# Side-chain changes in a minibinder against a KTSC domain-containing protein

The target is a KTSC domain-containing protein from Burkholderiales.

Target sequence: MQASSAVTGPDASPISALPMQRHTVASSSLRSVGYDPSHQLLEVEFATGRVYRYEDVPQEAYDELLAADSLGRHFNARVRDRYPTEEVTPARSSRRRR

Starting binder sequence: MSEKERRLAEAAKRVARAREELARLDRSFQVNVDLFYWAAEQVREGKMSAEEAREFRDEMPDPEGGVPSPRAARNVRIERRKFSRAVEELLQ

The two are predicted to dock like this:
Amino acid sequence: MQASSAVTGPDASPISALPMQRHTVASSSLRSVGYDPSHQLLEVEFATGRVYRYEDVPQEAYDELLAADSLGRHFNARVRDRYPTEEVTPARSSRRRR
Amino acid sequence: MSEKERRLAEAAKRVARAREELARLDRSFQVNVDLFYWAAEQVREGKMSAEEAREFRDEMPDPEGGVPSPRAARNVRIERRKFSRAVEELLQ
């Protein structure tokens, strides 16, 4: 794990302005996931290459996701449709910067 | 503001909340659609084994009734009917 300064975006919008680090995961439907506990943002890159941010995701929900036997099944069954979400727009590409 | 106007305002808020939930679930369904098109391309390119296809299916719960969110869509329809009735009551 790295000590990136990405978490120090204080007054920026929680949307595309916040850089987030992601980790590759073992899943047929997900490619990588990342979490920002300060903003309760879960960022998910799907196998399609499209990236979504899920808002108001408590730390406990993220910890359960990482601990699941199948992260992809857990996400699709318990997370994907339970939190507000926005696709990270390709025109801005918040992750590209990080 | 009259009682009928208060009820109309509440009915409108219920429609708005129902539409927000449907929109959220529609975005989730779009992710599902995108993943199945991606999977079809993996098969076409010879990149998906039978085992991988089974694992993909197991990760992707089937939406109720094969549509994005039939329950949420029905809820929007129900709340719109209540809103319409509240309007009619105000016009009487």

Every structure and outcome described here is computed, and none rests on a binding measurement.

## Contacts from helices 2 and 3

The first mutant, L35P, replaces a leucine in binder helix 2 that rests against target Ser29, Phe46 and Thr48. It is predicted to bind worse than the starting design. The model cannot place it with confidence, probably because proline both removes hydrophobic surface and disturbs the helix.

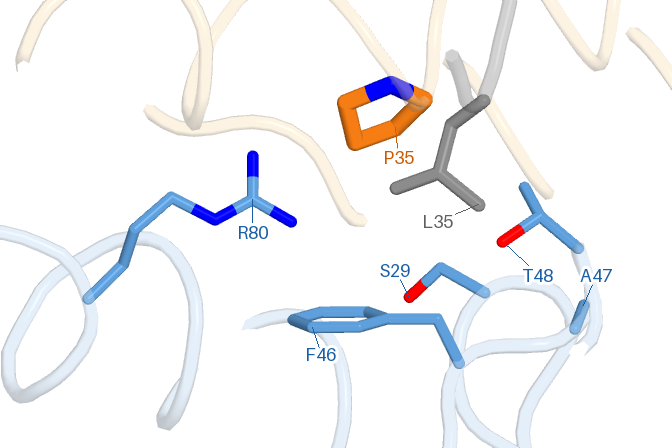
L35P near target Ser29, Phe46 and Thr48, with the old side chain in gray, the new one in orange and target residues in blue. Dashes in these pictures mark polar contacts in a single prediction; the text counts only contacts that most of the models share.

E59L changes a helix 3 glutamate that lies against target Gly72 and hydrogen bonds to target Ser27 and Ser29 and to the backbone of this serine loop. The mutant scores below the starting design. No reliable pose emerges, plausibly because a leucine side chain cannot accept hydrogen bonds.

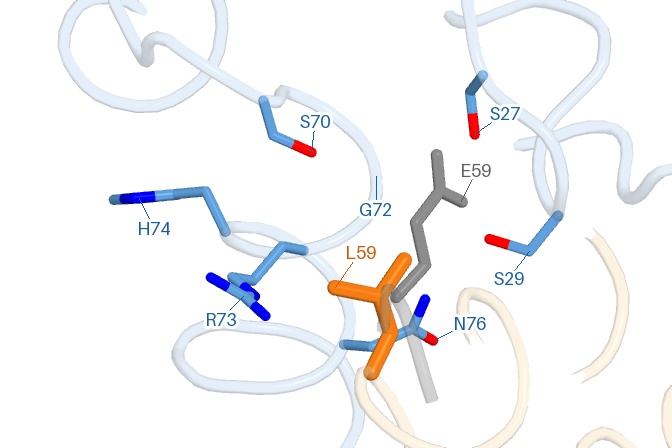
E59L laid onto the earlier pose, with target Ser27, Ser29, Gly72 and Asn76.

R27K alters a helix 2 arginine that leans on target Thr85 and hydrogen bonds to its backbone. This mutant is expected to be a far stronger binder and becomes the incumbent, the design on which further changes are made. Lys27 keeps those contacts and adds a salt bridge to target Glu86, while binder Ser28 gains a backbone hydrogen bond to target Arg80. Since the charge is unchanged, the shorter side chain may simply position it better.

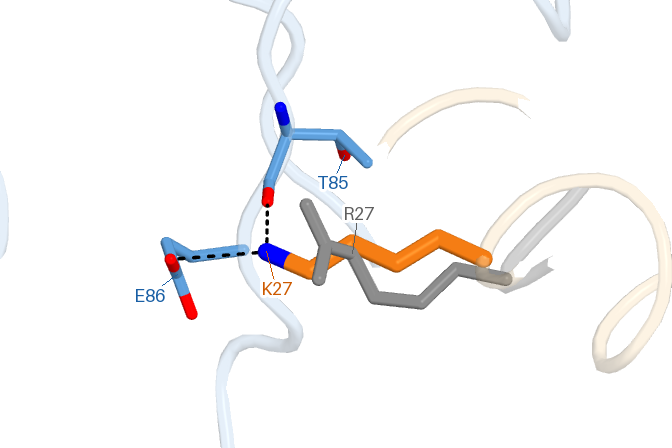
R27K beside target Thr85 and Glu86.

## Around the target's serine loop and Arg80

E55R+E64R reverses the charges of binder Glu55, which grazes target Ser28 from helix 3, and Glu64, a loop residue without a lasting target contact. The pair scores above the incumbent and is carried forward. Neither arginine engages the target firmly, but binder Asn32 now hydrogen bonds to target Arg80 and binder Arg24 reaches target Arg82. Binder Ser28 loses its new backbone bond, and Leu35 parts from target Thr48. The benefit may be indirect and cannot be assigned to either change.

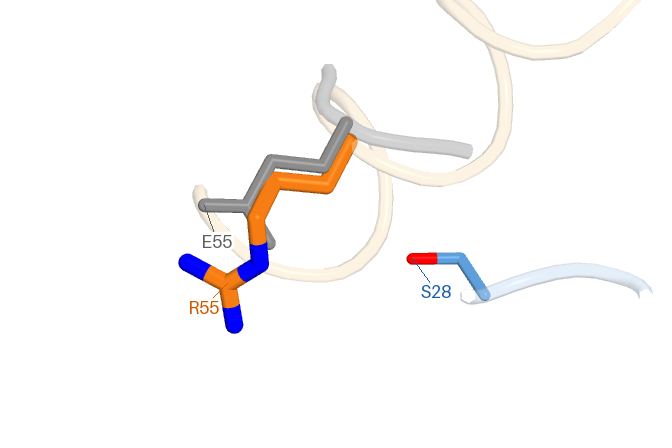
E55R beside target Ser28.

S28V replaces the binder's own Ser28, in helix 2, which hydrogen bonds to target Arg80 and also touches Asp81. By the model, the mutant is far less likely to bind. Its placement is uncertain, which suggests that a branched, nonpolar side chain fits poorly against these charged residues.

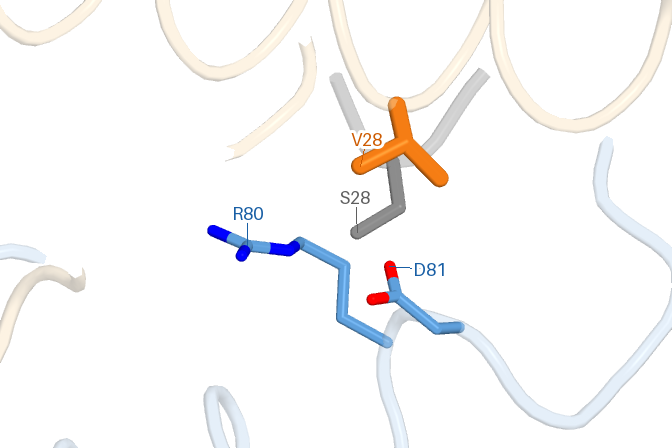
S28V beside target Arg80 and Asp81.

In helix 3, F56W+E59K changes both the phenylalanine lying against target Ser28 and Ser29 and the glutamate bonded to the same loop. Predicted binding is far worse, and the model settles on no dependable pose. Lysine cannot replace glutamate as an acceptor, consistent with E59L, although the bulkier tryptophan may also contribute.

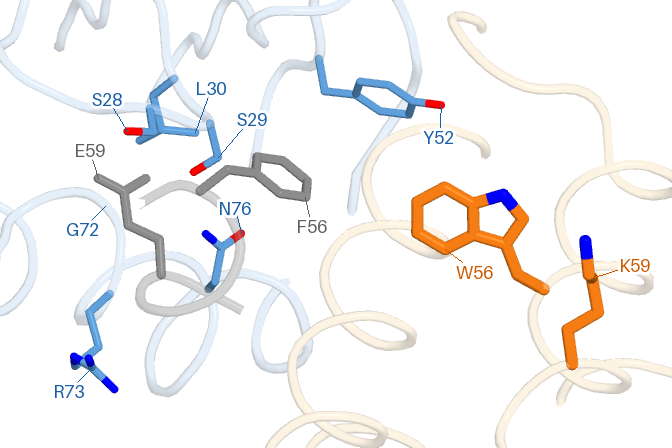
F56W+E59K laid onto the earlier pose, with target Ser28, Ser29, Gly72 and Asn76.

R24D+S28Y changes helix 1 Arg24, which lies along target Arg82, Tyr83 and Pro84, together with the serine bonded to target Arg80. The mutant scores far below the incumbent. Asp24 only brushes target Pro84 and Thr85, while Tyr28 meets target Arg80 and Asp81 without the hydrogen bond. Binder Leu25 and Asn32 also lose packing there, suggesting crowding by tyrosine, though the effects of the two changes cannot be separated.

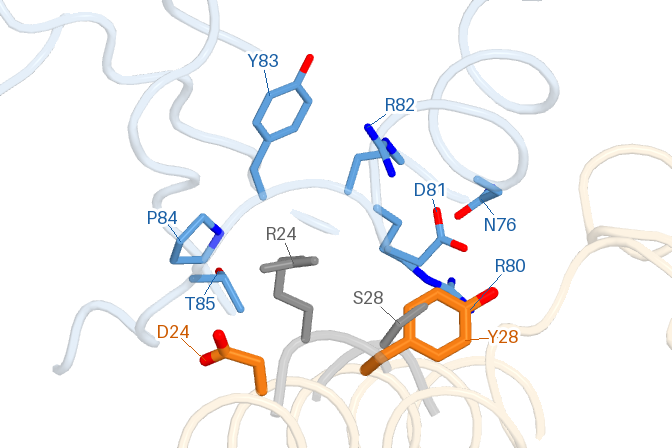
R24D+S28Y with the target segment from Arg80 to Thr85.

R19W replaces a helix 1 arginine that has no persistent contact with the target. The model rates this mutant more likely to bind, making it the incumbent. Trp19 only skims target Arg80, but binder Arg64 forms a salt bridge with target Asp81 and Leu35 regains target Thr48, while binder Arg24 loses its packing. A small shift of the binder may matter more than the tryptophan's own contact.

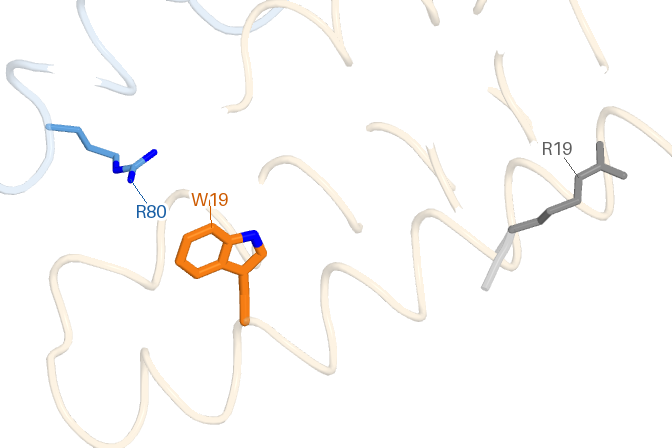
R19W near target Arg80, with the old binder laid onto the new pose.

W38T changes the helix 2 tryptophan that covers target Ala47 and Thr48 and hydrogen bonds to the Ala47 backbone. A far weaker binder is expected. The complex is no longer well defined, presumably because threonine is too short to stand in for the indole ring.

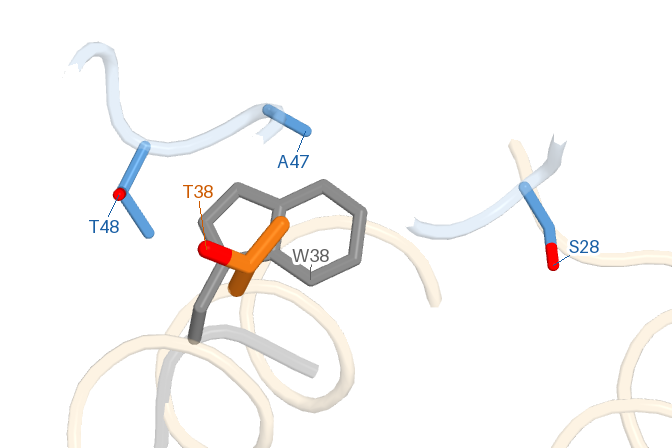
W38T near target Ala47 and Thr48.

N32E places an acid where helix 2 Asn32 hydrogen bonds to target Arg80. It scores about level with the incumbent and is not kept. Glu32 sits against the arginine and forms a salt bridge, whose benefit may be offset by the cost of stripping water from the charges.

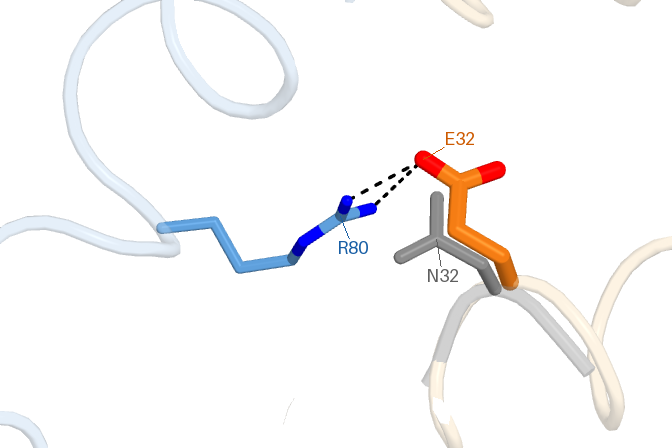
N32E beside target Arg80.

## The binder's periphery

E52S shortens a helix 3 glutamate that makes only glancing contact with target Ser28. The mutant is predicted to bind far worse. Ser52 remains just as marginal, binder Phe56 and Glu59 gain hydrogen bonds to target Ser28, and Glu59 loses its packing against that residue. These contacts do not explain so large a decline.

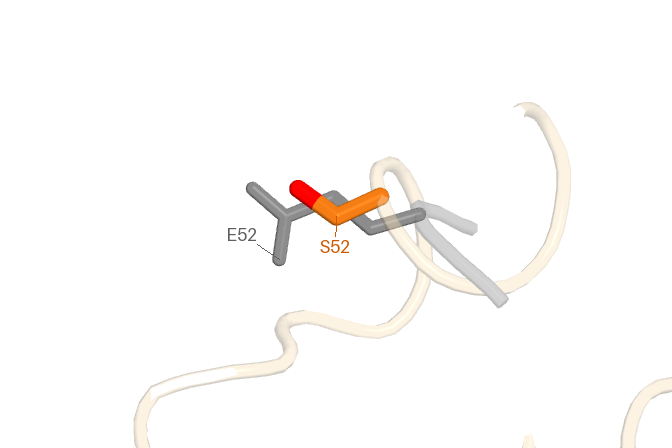
E52S, with no target residue close enough to be drawn.

R80H changes the binder's own Arg80, in helix 4, which has no stable partner on the target. The mutant scores above the incumbent and replaces it. His80 also lacks a partner, so the effect is presumably indirect. The salt bridge from Lys27 to target Glu86, which had lapsed, returns, and binder Ser28 and Phe29 settle against target Asp81 and Arg80, respectively.

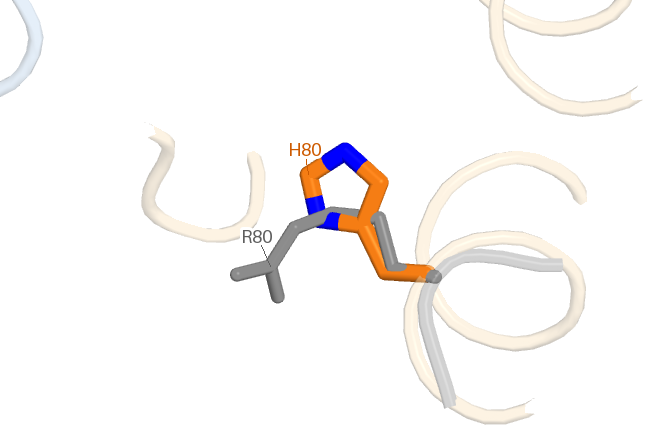
R80H, with no target residue near enough to be shown.

## The contact face of helix 2

L35K replaces the leucine that now touches target Ser29 and Thr48. By the model, binding becomes far less likely. No trustworthy pose results, probably because a charge is costly to bury near target Phe46.

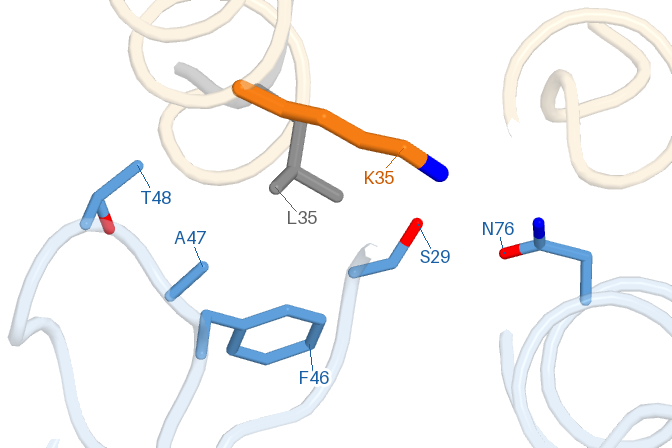
L35K near target Ser29, Phe46 and Thr48.

K27P+S28T changes the lysine bonded to target Thr85 and Glu86 and the serine resting on target Asp81. This mutant is expected to be a weaker binder than the incumbent. Thr28 still touches Asp81, whereas Pro27 has no lasting hold on the target. Loss of the lysine's bonds is a likely cause, but neither change is tested alone.

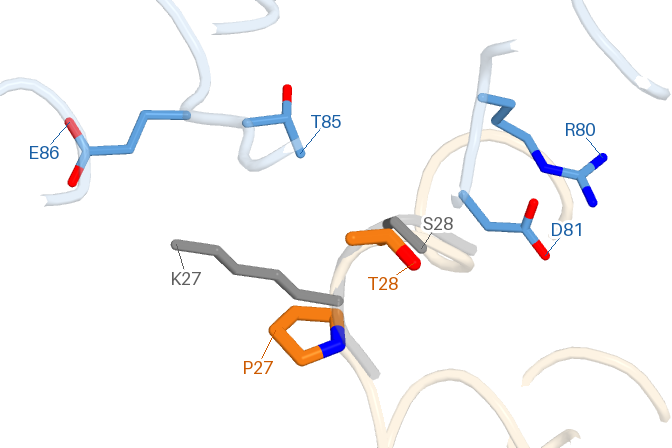
K27P+S28T with target Arg80, Asp81, Thr85 and Glu86.

L35Y puts an aromatic ring in place of the leucine against target Ser29 and Thr48. It scores far below the incumbent. Tyr35 keeps these contacts and reaches target Phe46, yet binder Lys27 loses its salt bridge and binder Ser28 and Phe29 lose their recently gained packing. The larger ring may displace the rest of helix 2.

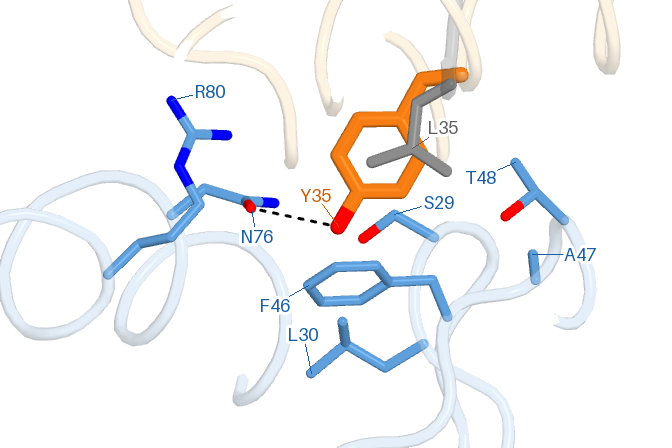
L35Y among target Ser29, Phe46, Thr48 and Arg80.

## The end of helix 3 and the adjoining loop

F56R+D58P changes binder Phe56, which rests on target Ser28, and Asp58, whose backbone hydrogen bonds to target Arg73. The mutant is predicted to bind far worse, and its position on the target is unresolved. Proline may distort the helix beside Glu59, and arginine may replace the ring poorly; either or both could be responsible.

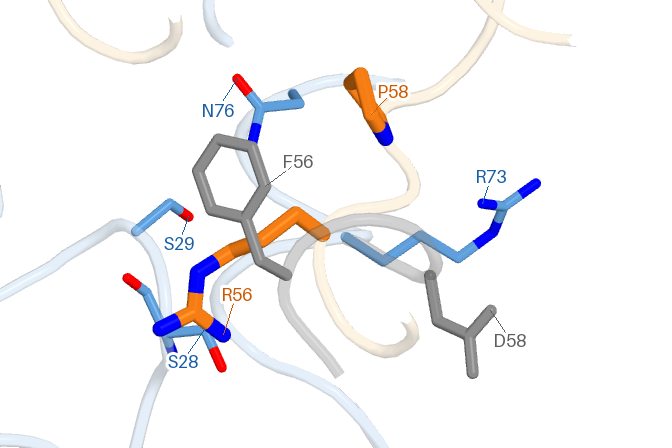
F56R+D58P laid onto the earlier pose, with target Ser28, Ser29, Arg73 and Asn76.

M60E replaces a loop methionine in light contact with target Ser29, Arg73 and Asn76. The model expects a much weaker binder. Glu60 only grazes target Ser29, Asn76 and Arg80, while Lys27 loses its salt bridge and binder Ser28 parts from target Asp81. Methionine may support the shape of the loop, though its own contacts explain little.

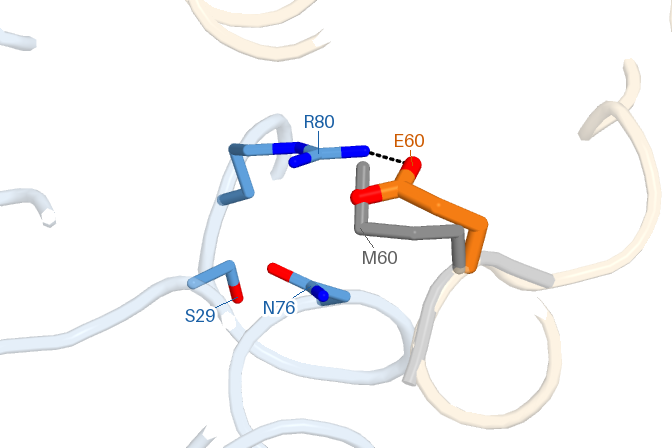
M60E near target Ser29, Asn76 and Arg80.

## The interface as a whole

The best design carries R19W+R27K+E55R+E64R+R80H and is predicted to bind far better than the starting design, in a confidently modelled complex.

Final sequence: MSEKERRLAEAAKRVARAWEELARLDKSFQVNVDLFYWAAEQVREGKMSAEEARRFRDEMPDPRGGVPSPRAARNVRIEHRKFSRAVEELLQ

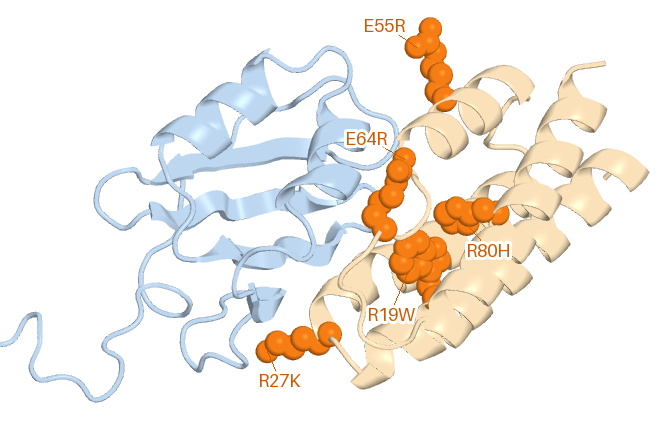
The final complex, with the target in pale blue, the binder in pale orange and side chains that differ from the start as orange spheres.

The predictions favor a helix 2 that combines polar anchors with hydrophobic packing. Lysine at position 27 engages target Thr85 and Glu86 and gives the clearest single gain. A small serine suits position 28, and either asparagine or glutamate at 32 can meet target Arg80. Leucine is preferred at 35, against target Ser29 and Thr48, and tryptophan at 38, over target Ala47 and Thr48. Binder Val31 lies against target Phe46 and Tyr52, and Asp34 pairs with target Arg50, although neither position is varied here.

In helix 3, the predictions favor glutamate at 59 as a hydrogen bond acceptor for the target's serine loop, with Phe56 and Asp58 retained on less direct evidence. At the periphery they favor Trp19, His80 and the Arg55 and Arg64 pair, and they argue for keeping Glu52 and Met60 despite sparse contacts. They disfavor proline in the contact helices, charge or an aromatic ring at 35, larger side chains at 28, a short one at 38, and a nonpolar or positive residue at 59.